# Side-chain recognition in a minibinder for a Croceicoccus ATP-binding protein

The target was an ATP-binding protein from Croceicoccus, possibly a single domain of it.

Target sequence: MPSRSDPFIRVPANLEAVRDLAAWAQGACSDAGVADDIALELELALVEAATNIVVHAMPGDGNADAVGEITCTAHFTADAVRFTLNDDGAPAPAGTFTTATTPADPLAETGRGMAILQLCIDELEYSRANGRNRLELRRRLPAR

Starting minibinder sequence: RKRFFYKLKVFAKILLKIAGKSKEEIEEVFDFLVDYARFRFKNNPEEYEELLEFLEEELEKILQ

This is the structural model for those sequences.
Amino acid sequence: MPSRSDPFIRVPANLEAVRDLAAWAQGACSDAGVADDIALELELALVEAATNIVVHAMPGDGNADAVGEITCTAHFTADAVRFTLNDDGAPAPAGTFTTATTPADPLAETGRGMAILQLCIDELEYSRANGRNRLELRRRLPAR
Amino acid sequence: RKRFFYKLKVFAKILLKIAGKSKEEIEEVFDFLVDYARFRFKNNPEEYEELLEFLEEELEKILQ
């Protein structure tokens, strides 16, 4: 028996497939009854998070451990939503997904996306275990 | 089109939330929203152009 049939998607780790993730997220939110404006905010956050994963999976910085796929699961409760992104790529550089601490690198031109995440979600948690990155994005929803 | 107006509302809300931040941070968020609109609405050029015009107007207000 599937456990609540939590929506799930697997996409290639490339920028074109981030669009498929965005469309999937919009549909999942619509099916769960999330208001359109909140759903768009969540979509924006997911696009930014997934784009960061793709950028870090590309070997432009000399990292050879490129990820092949990103997975995402959505879990809706009465008053919250959680998106969980997973990939097998290299560990995120220190500070990439920690909240607005000091800039990780003064020359980091690719760090602009964290502002979007902080504006659109309530909590962000990054962890790494068993060769996998896990990123959780959590947002409170209006009470019902 | 009803769904178009909520996109303007969300974009305006985001830009207003950052209005007190540095010019660089405001421009970063603006650039993200433009890129998002371009890639997400490539099959709806009329909607993309309206969103872009709206974003440019809101940015000018914020940077004043």
């Amino acid at each position: 028996m599937p456990s609540r049939s939590d929506p799930f998607i697997r996409v290639p780790a490339n920028l074109e497939a981030v669009r498929d993730l965005a469309a999937w997220a919009q549909g999942a939110c619509s099916d769960a009854g999330v208001a359109d404006d909140i759903a768009l905010e969540l979509e924006l956050a997911l696009v930014e998070a997934a784009t960061n994963i793709v950028v870090h999976a590309m070997p432009g910085d000399g990292n050879a451990d490129a990820v092949g796929e990103i997975t995402c699961t959505a879990h809706f409760t009465a008053d919250a939503v959680r998106f969980t992104l997973n990939d097998d790529g290299a560990p995120a550089p220190a500070g990439t997904f920690t909240t607005a601490t000091t800039p990780a690198d003064p020359l980091a031109e690719t760090g602009r996306g964290m502002a979007i995440l902080q504006l659109c979600i309530d909590e962000l948690e990054y962890s790494r275990a068993n060769g996998r990155n896990r990123l959780e994005l959590r947002r409170r929803l209006p009470a019902r | 089109r009803k769904r178009f107006f909520y996109k303007l509302k969300v974009f305006a809300k985001i830009l207003l939330k950052i209005a007190g931040k540095s010019k660089e941070e405001i421009e970063e968020v603006f650039d993200f929203l433009v890129d998002y609109a371009r890639f997400r609405f490539k099959n709806n050029p009329e909607e993309y152009e309206e969103l872009l015009e709206f974003l440019e107007e809101e940015l000018e207000k914020i940077l004043q």

All structures and binding effects described here were predicted by computation, and none is an experimental observation.

## Round 1: L33S

L33, in the binder's second helix, only grazed target L44. Its mutation to serine was predicted to be strongly deleterious, and the complex could not be modelled reliably. So light a contact hardly explained the loss; the leucine may instead have supported the binder's own fold.

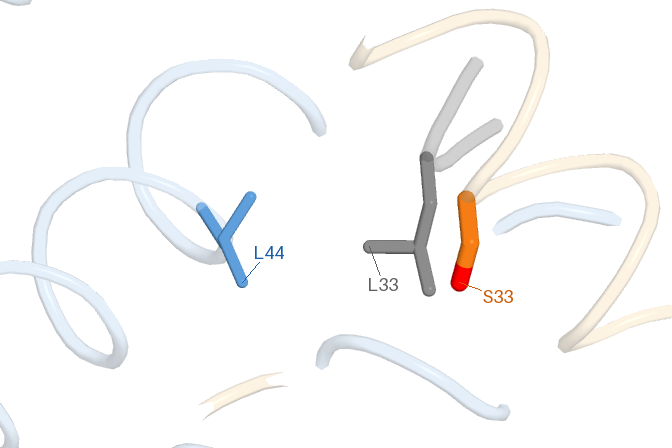
L33S beside target L44, with the old side chain in gray, the new one in orange and the target in blue. These views use one predicted model apiece and draw its polar contacts as dashes; the text follows the consensus of the predictions, so the two can differ.

## Round 2: F11M/F32Y/K42E

Binder F11 rested on target L44, binder F32 lay against target L44, V47, E48 and I116, and the binder's loop residue K42 sat near the like-charged target R19. The calculation disfavored the triple mutation and gave no dependable binding arrangement. Any relief of charge repulsion may have been outweighed by disturbing two hydrophobic contacts.

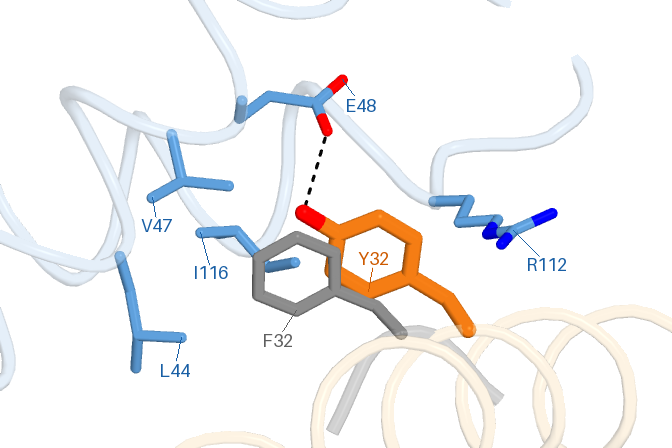
F32Y with target L44, V47, E48, R112 and I116.

## Round 3: Y6N/E28W/K42W

In the binder's first helix, Y6 covered target D36, D37 and L40. Binder E28 lay against target R112, and K42 was near target R19. Predicted affinity was lower. The tryptophans reached target P103, R112 and R19, but N6 merely brushed target D36, and binder F32 lost target V47. The added contacts perhaps failed to repay the lost packing.

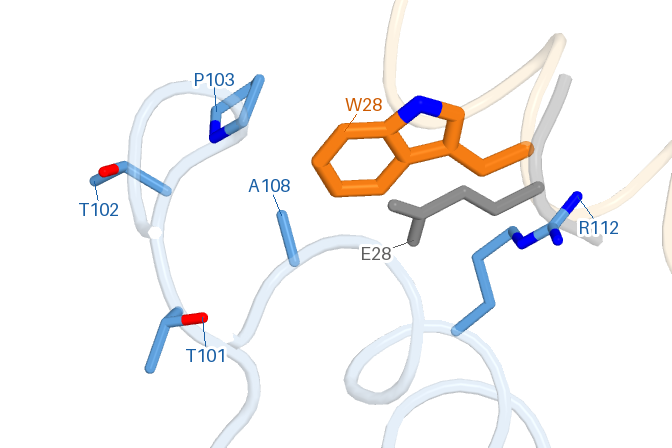
E28W with target T101, T102, P103, A108 and R112.

## Round 4: R3A/F32L/L33A

Binder R3 and L33 made only glancing contacts with target D36 and L44, respectively, whereas F32 occupied the patch around target V47. With all three shortened, the modelled interface deteriorated severely and no reliable placement emerged. Round 1 made L33A a suspect, although F32L could also have contributed.

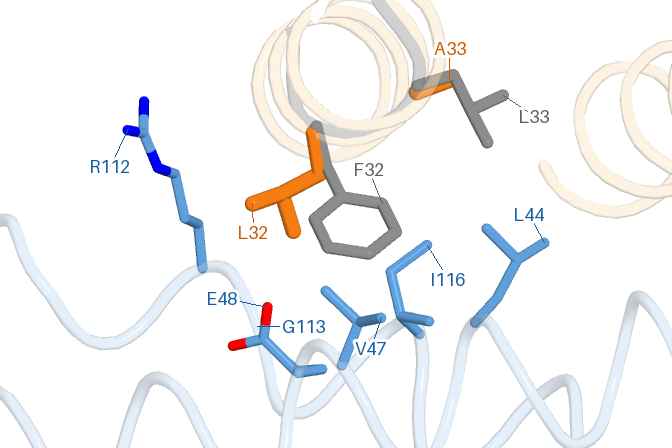
F32L and L33A, overlaid on the earlier design's pose, with target L44, V47, E48, R112, G113 and I116.

## Round 5: K7F/E25Y/E28D

Binder K7 lay against target L40, E25 had no persistent partner, and E28 contacted target R112. This combination was predicted to be beneficial and became the template, the design on which later mutations were made.

F7 kept the contact with target L40, while Y25 settled on target A115 and hydrogen-bonded to Q118. D28 largely withdrew from target R112, and binder Y6 lost target L40. Placing aromatic rings against nonpolar surface was a plausible source of the gain, but no mutation was tested alone.

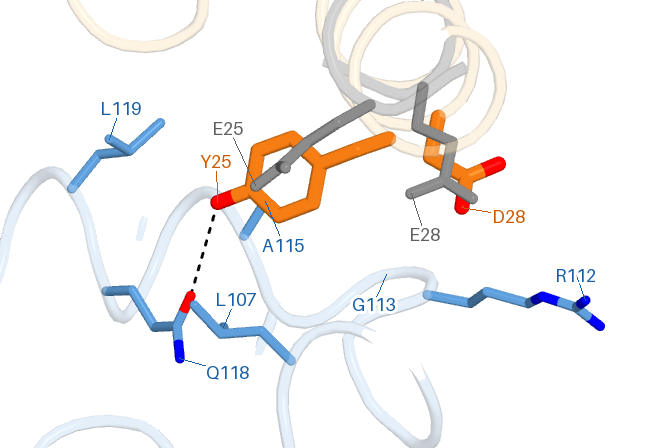
E25Y and E28D with target L107, R112, G113, A115, Q118 and L119.

## Round 6: F7M/K21R/F32M

The template's F7 met target L40, its loop residue K21 had no regular contact, and F32 lay on the patch around target V47. Predicted affinity was much lower.

The binder shifted. M7 still met target L40 and R21 reached target P103, but M32 lay against target R112, G113 and I116. Binder V10 and F11 lost target L40 and L44, respectively, despite a new salt bridge from binder D28 to target R112. Flexible methionine may have fixed the helix less well than a rigid ring.

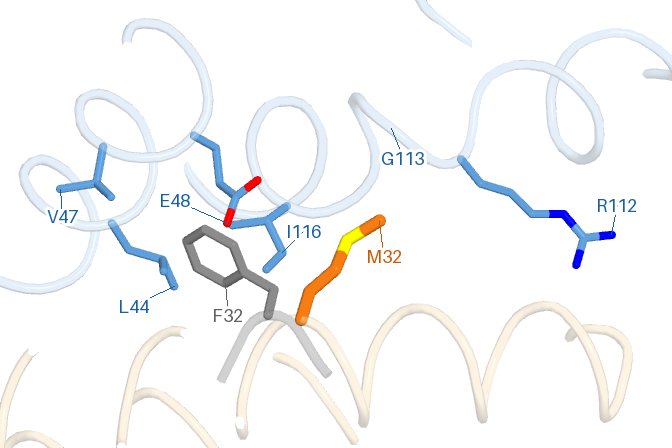
F32M with target L44, V47, E48, R112, G113 and I116.

## Round 7: Y25F/F39W/R40N

Binder Y25 engaged target A115 and Q118, F39 contacted target R19 and V47, and R40 skimmed target E43. The set was predicted to be neutral, and the template was kept. F25 stayed on target A115, W39 stayed on target R19, and binder R3 gained a salt bridge to target E43. The tyrosine's hydrogen bond seemed dispensable, unless another change compensated.

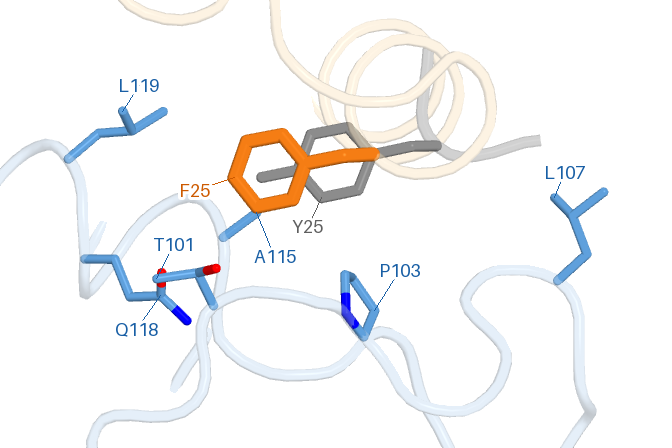
Y25F with target T101, P103, L107, A115, Q118 and L119.

## Round 8: Y6K

The template's Y6 rested against target D36. Lysine left predicted affinity essentially unchanged and was not retained. It kept that contact but formed no salt bridge, and binder F11 lost target L44. A positive charge apparently offered no net advantage here, despite the acidic neighbors.

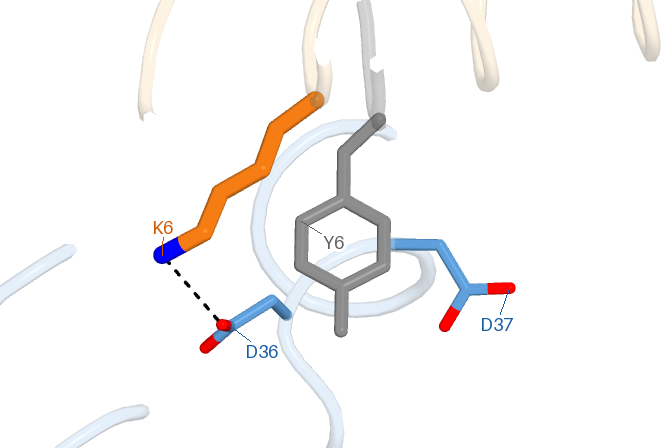
Y6K with target D36 and D37.

## Round 9: Y6L

The same tyrosine, lying on target D36, was next replaced by leucine. The modelled interface improved, and this variant became the template. L6 fitted against target D36, D37 and L40. Its branched, nonpolar side chain probably suited L40 and the carbon portions of the aspartates.

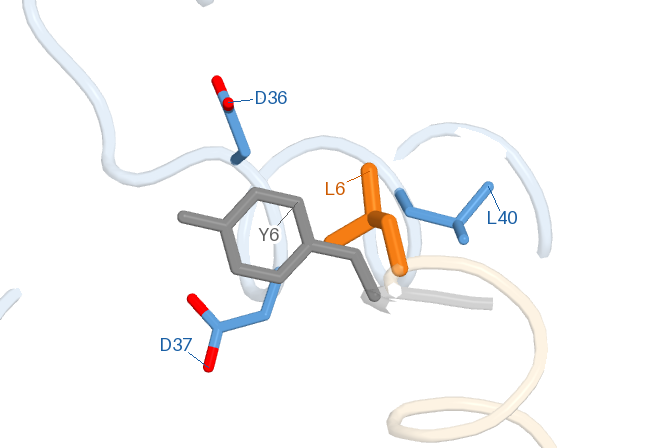
Y6L with target D36, D37 and L40.

## Round 10: S22K

S22, in the loop between the binder's helices, had no lasting target contact. The calculation was indifferent to lysine, so serine remained. K22 approached target R112, and binder K13 came near target R139. These like-charge pairings seemed to cost little, perhaps because water screened them.

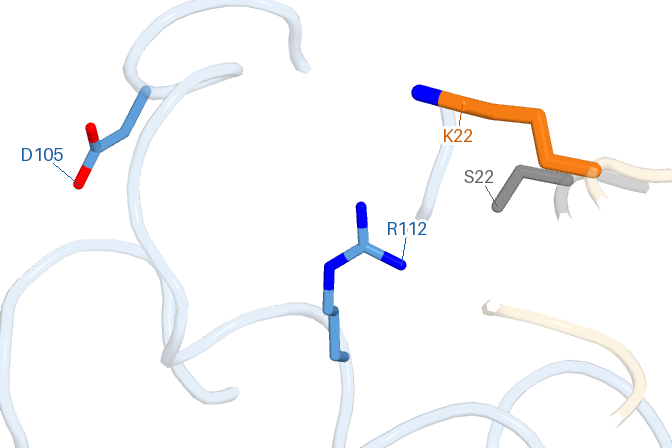
S22K with target D105 and R112.

## Round 11: L6H

Binder L6 spanned target D36, D37 and L40. Histidine was disfavored by the calculation. It retained only target D36, as tyrosine and lysine had in round 8, supporting the inference that leucine's advantage lay in its broader fit.

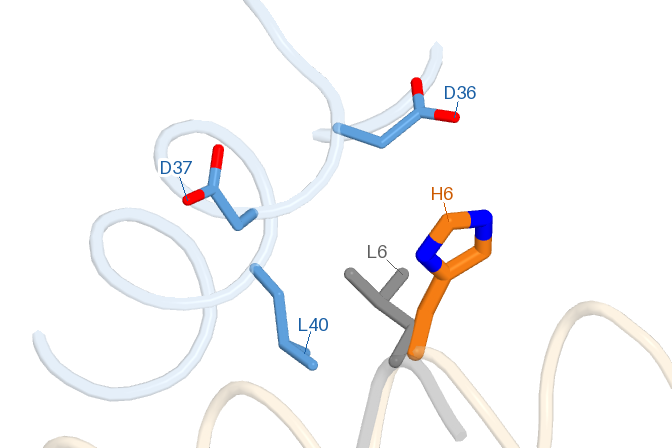
L6H with target D36, D37 and L40.

## Round 12: K17E/G20K/F39M

Binder K17 leaned on target L119, the loop residue G20 had no consistent partner, and F39 leaned on target R19. Together the mutations were predicted to be deleterious.

E17 and M39 kept those partners, and K20 found none. Binder Y25 moved from target A115 to G111, while binder I18 and V29 picked up target A115 and I116. Losing a flexible glycine may have strained the loop, but the contacts left the cause unsettled.

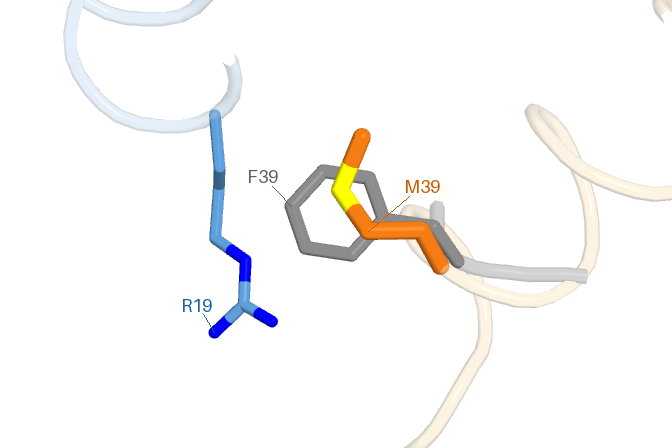
F39M with target R19.

## Round 13: K9Y/V10H/R40L

Binder K9 and R40 formed salt bridges with target D37 and E43, respectively, and V10 nestled against target D37 and L40. Predicted affinity was far lower, with no trustworthy model of the complex. Removing the charge pairs or crowding a polar ring into the valine's place could each have been responsible.

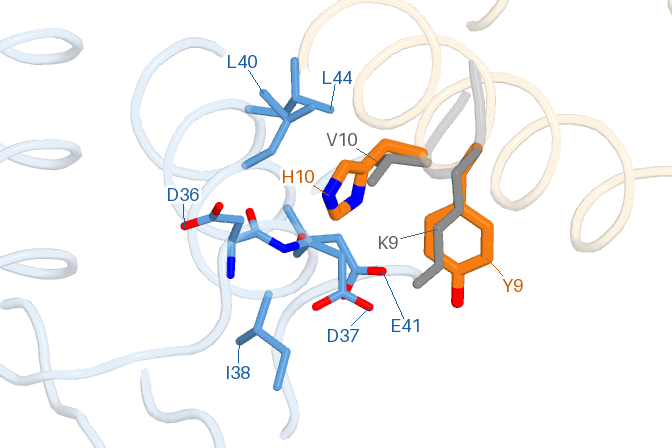
V10H and K9Y, overlaid on the earlier design's pose, with target D36, D37, I38, L40, E41 and L44.

## Round 14: K21Y/S22H/D28M

Binder K21 brushed target T101 and T102, S22 had no stable contact, and D28 grazed target R112. The calculation strongly disfavored the variant. Y21 reached target P103, while H22 and M28 found no lasting partners. The binder moved and its Y25 left target A115, suggesting that the new loop contact came at the expense of the established fit.

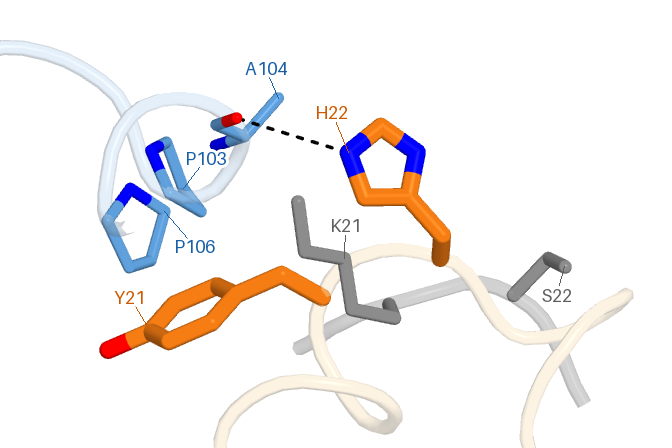
K21Y and S22H, with the old binder overlaid on the new pose, beside target P103, A104 and P106.

## Round 15: Y25S/F32L/F39W

The binder's Y25, F32 and F39 rested on target A115, the V47 patch and R19, respectively. The modelled interface deteriorated sharply.

The binder shifted, S25 disengaged, L32 kept only target I116, and binder F11 lost target L44. W39 contacted target V18, R19 and V47, and new hydrogen bonds involving backbone atoms formed with target R19 and L119. Since F39W had been tolerated in round 7, the loss of the rings at 25 and 32 was the likelier cause.

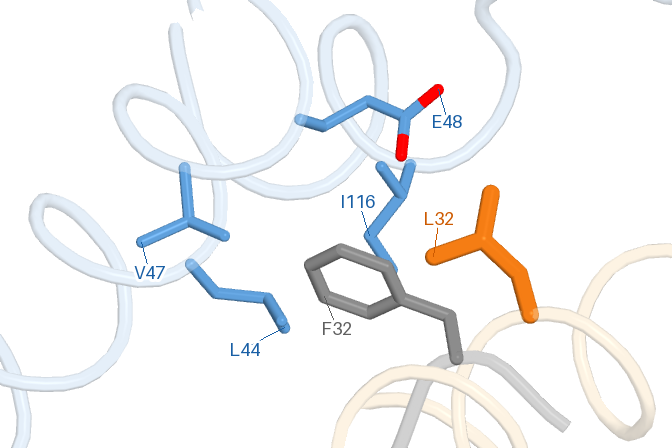
F32L with target L44, V47, E48 and I116.

## Round 16: K21P

Binder K21 had only light contact with target T101 and T102. Proline was predicted to be neutral and was not carried forward. It had no persistent partner, while binder Y25 gained target G111. The lysine's contacts apparently mattered little.

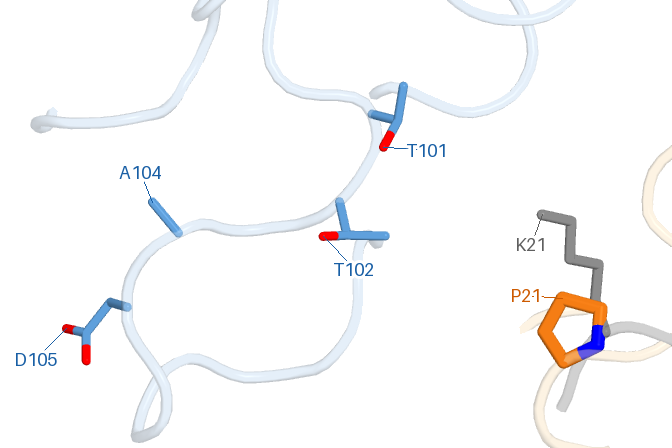
K21P with target T101, T102, A104 and D105.

## Round 17: F7R/K13S/D28W

Binder F7 covered target L40, K13 formed a salt bridge with target E41, and D28 skimmed target R112. This set was predicted to be highly deleterious, and the binder's position became uncertain. A charge against leucine, a lost salt bridge and added bulk were all possible causes.

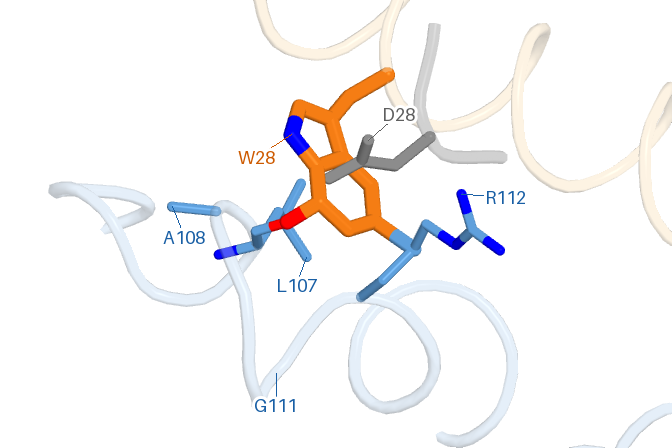
D28W with target L107, A108, G111 and R112.

## Round 18: K2R/K21R/F39M

Binder K2 had no regular partner, K21 grazed target T101 and T102, and F39 lay on target R19. Predicted affinity was higher, and the variant became the template.

R2 remained unengaged, R21 brushed target E109, and M39 stayed on target R19, while binder R40 lost its salt bridge to target E43. These contacts did not explain the gain. K21R and F39M had each appeared in a disfavored variant, showing how little a combined result revealed about its parts.

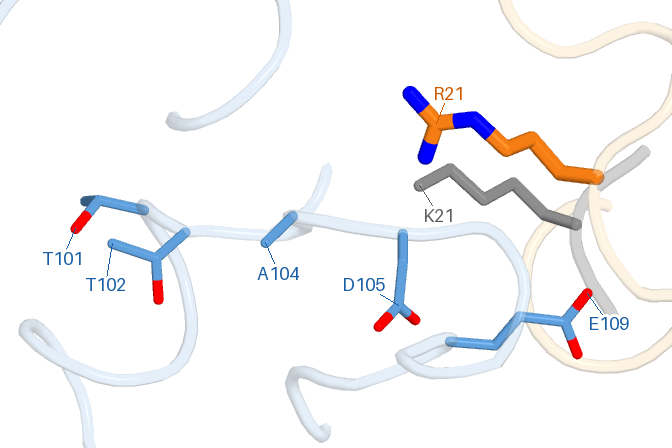
K21R with target T101, T102, A104, D105 and E109.

## The resulting design

The best design came from round 18 and carried K2R/Y6L/K7F/K21R/E25Y/E28D/F39M. The calculation favored it greatly over the starting binder and gave a well-defined interface.

Final sequence: RRRFFLFLKVFAKILLKIAGRSKEYIEDVFDFLVDYARMRFKNNPEEYEELLEFLEEELEKILQ

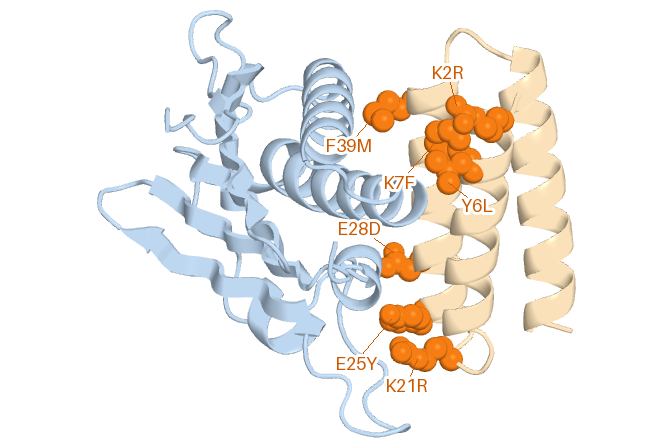
The whole final complex, with the target in pale blue, the binder in pale orange and the side chains that differ from the start as orange spheres.

## What the predictions favored

The predictions favored nonpolar packing along target L40, L44 and V47. The binder's first helix supplied L6, F7 and V10 against target L40, F11 against L44 and I18 against L119. Leucine at position 6 was the only gain isolated by a single mutation.

On the second helix, the preferred design kept F32 against target L44, V47, E48 and I116, and an aromatic ring at 25 over target A115. Binder Y36, never varied, lay on target L44 and V47 and hydrogen-bonded to E43, while binder K13 paired with target E41. Position 39 accommodated several large nonpolar side chains against target R19, and loop positions 21 and 22 tolerated some substitutions.

The clearest mutations to avoid were L33S, despite that leucine's slight target contact, and L6H. Every variant that replaced F32 was also disfavored, as were those placing a bulky residue at 28, arginine at 7 or histidine at 10, although each carried other mutations. New peripheral contacts did not rescue variants in which the central hydrophobic packing slipped.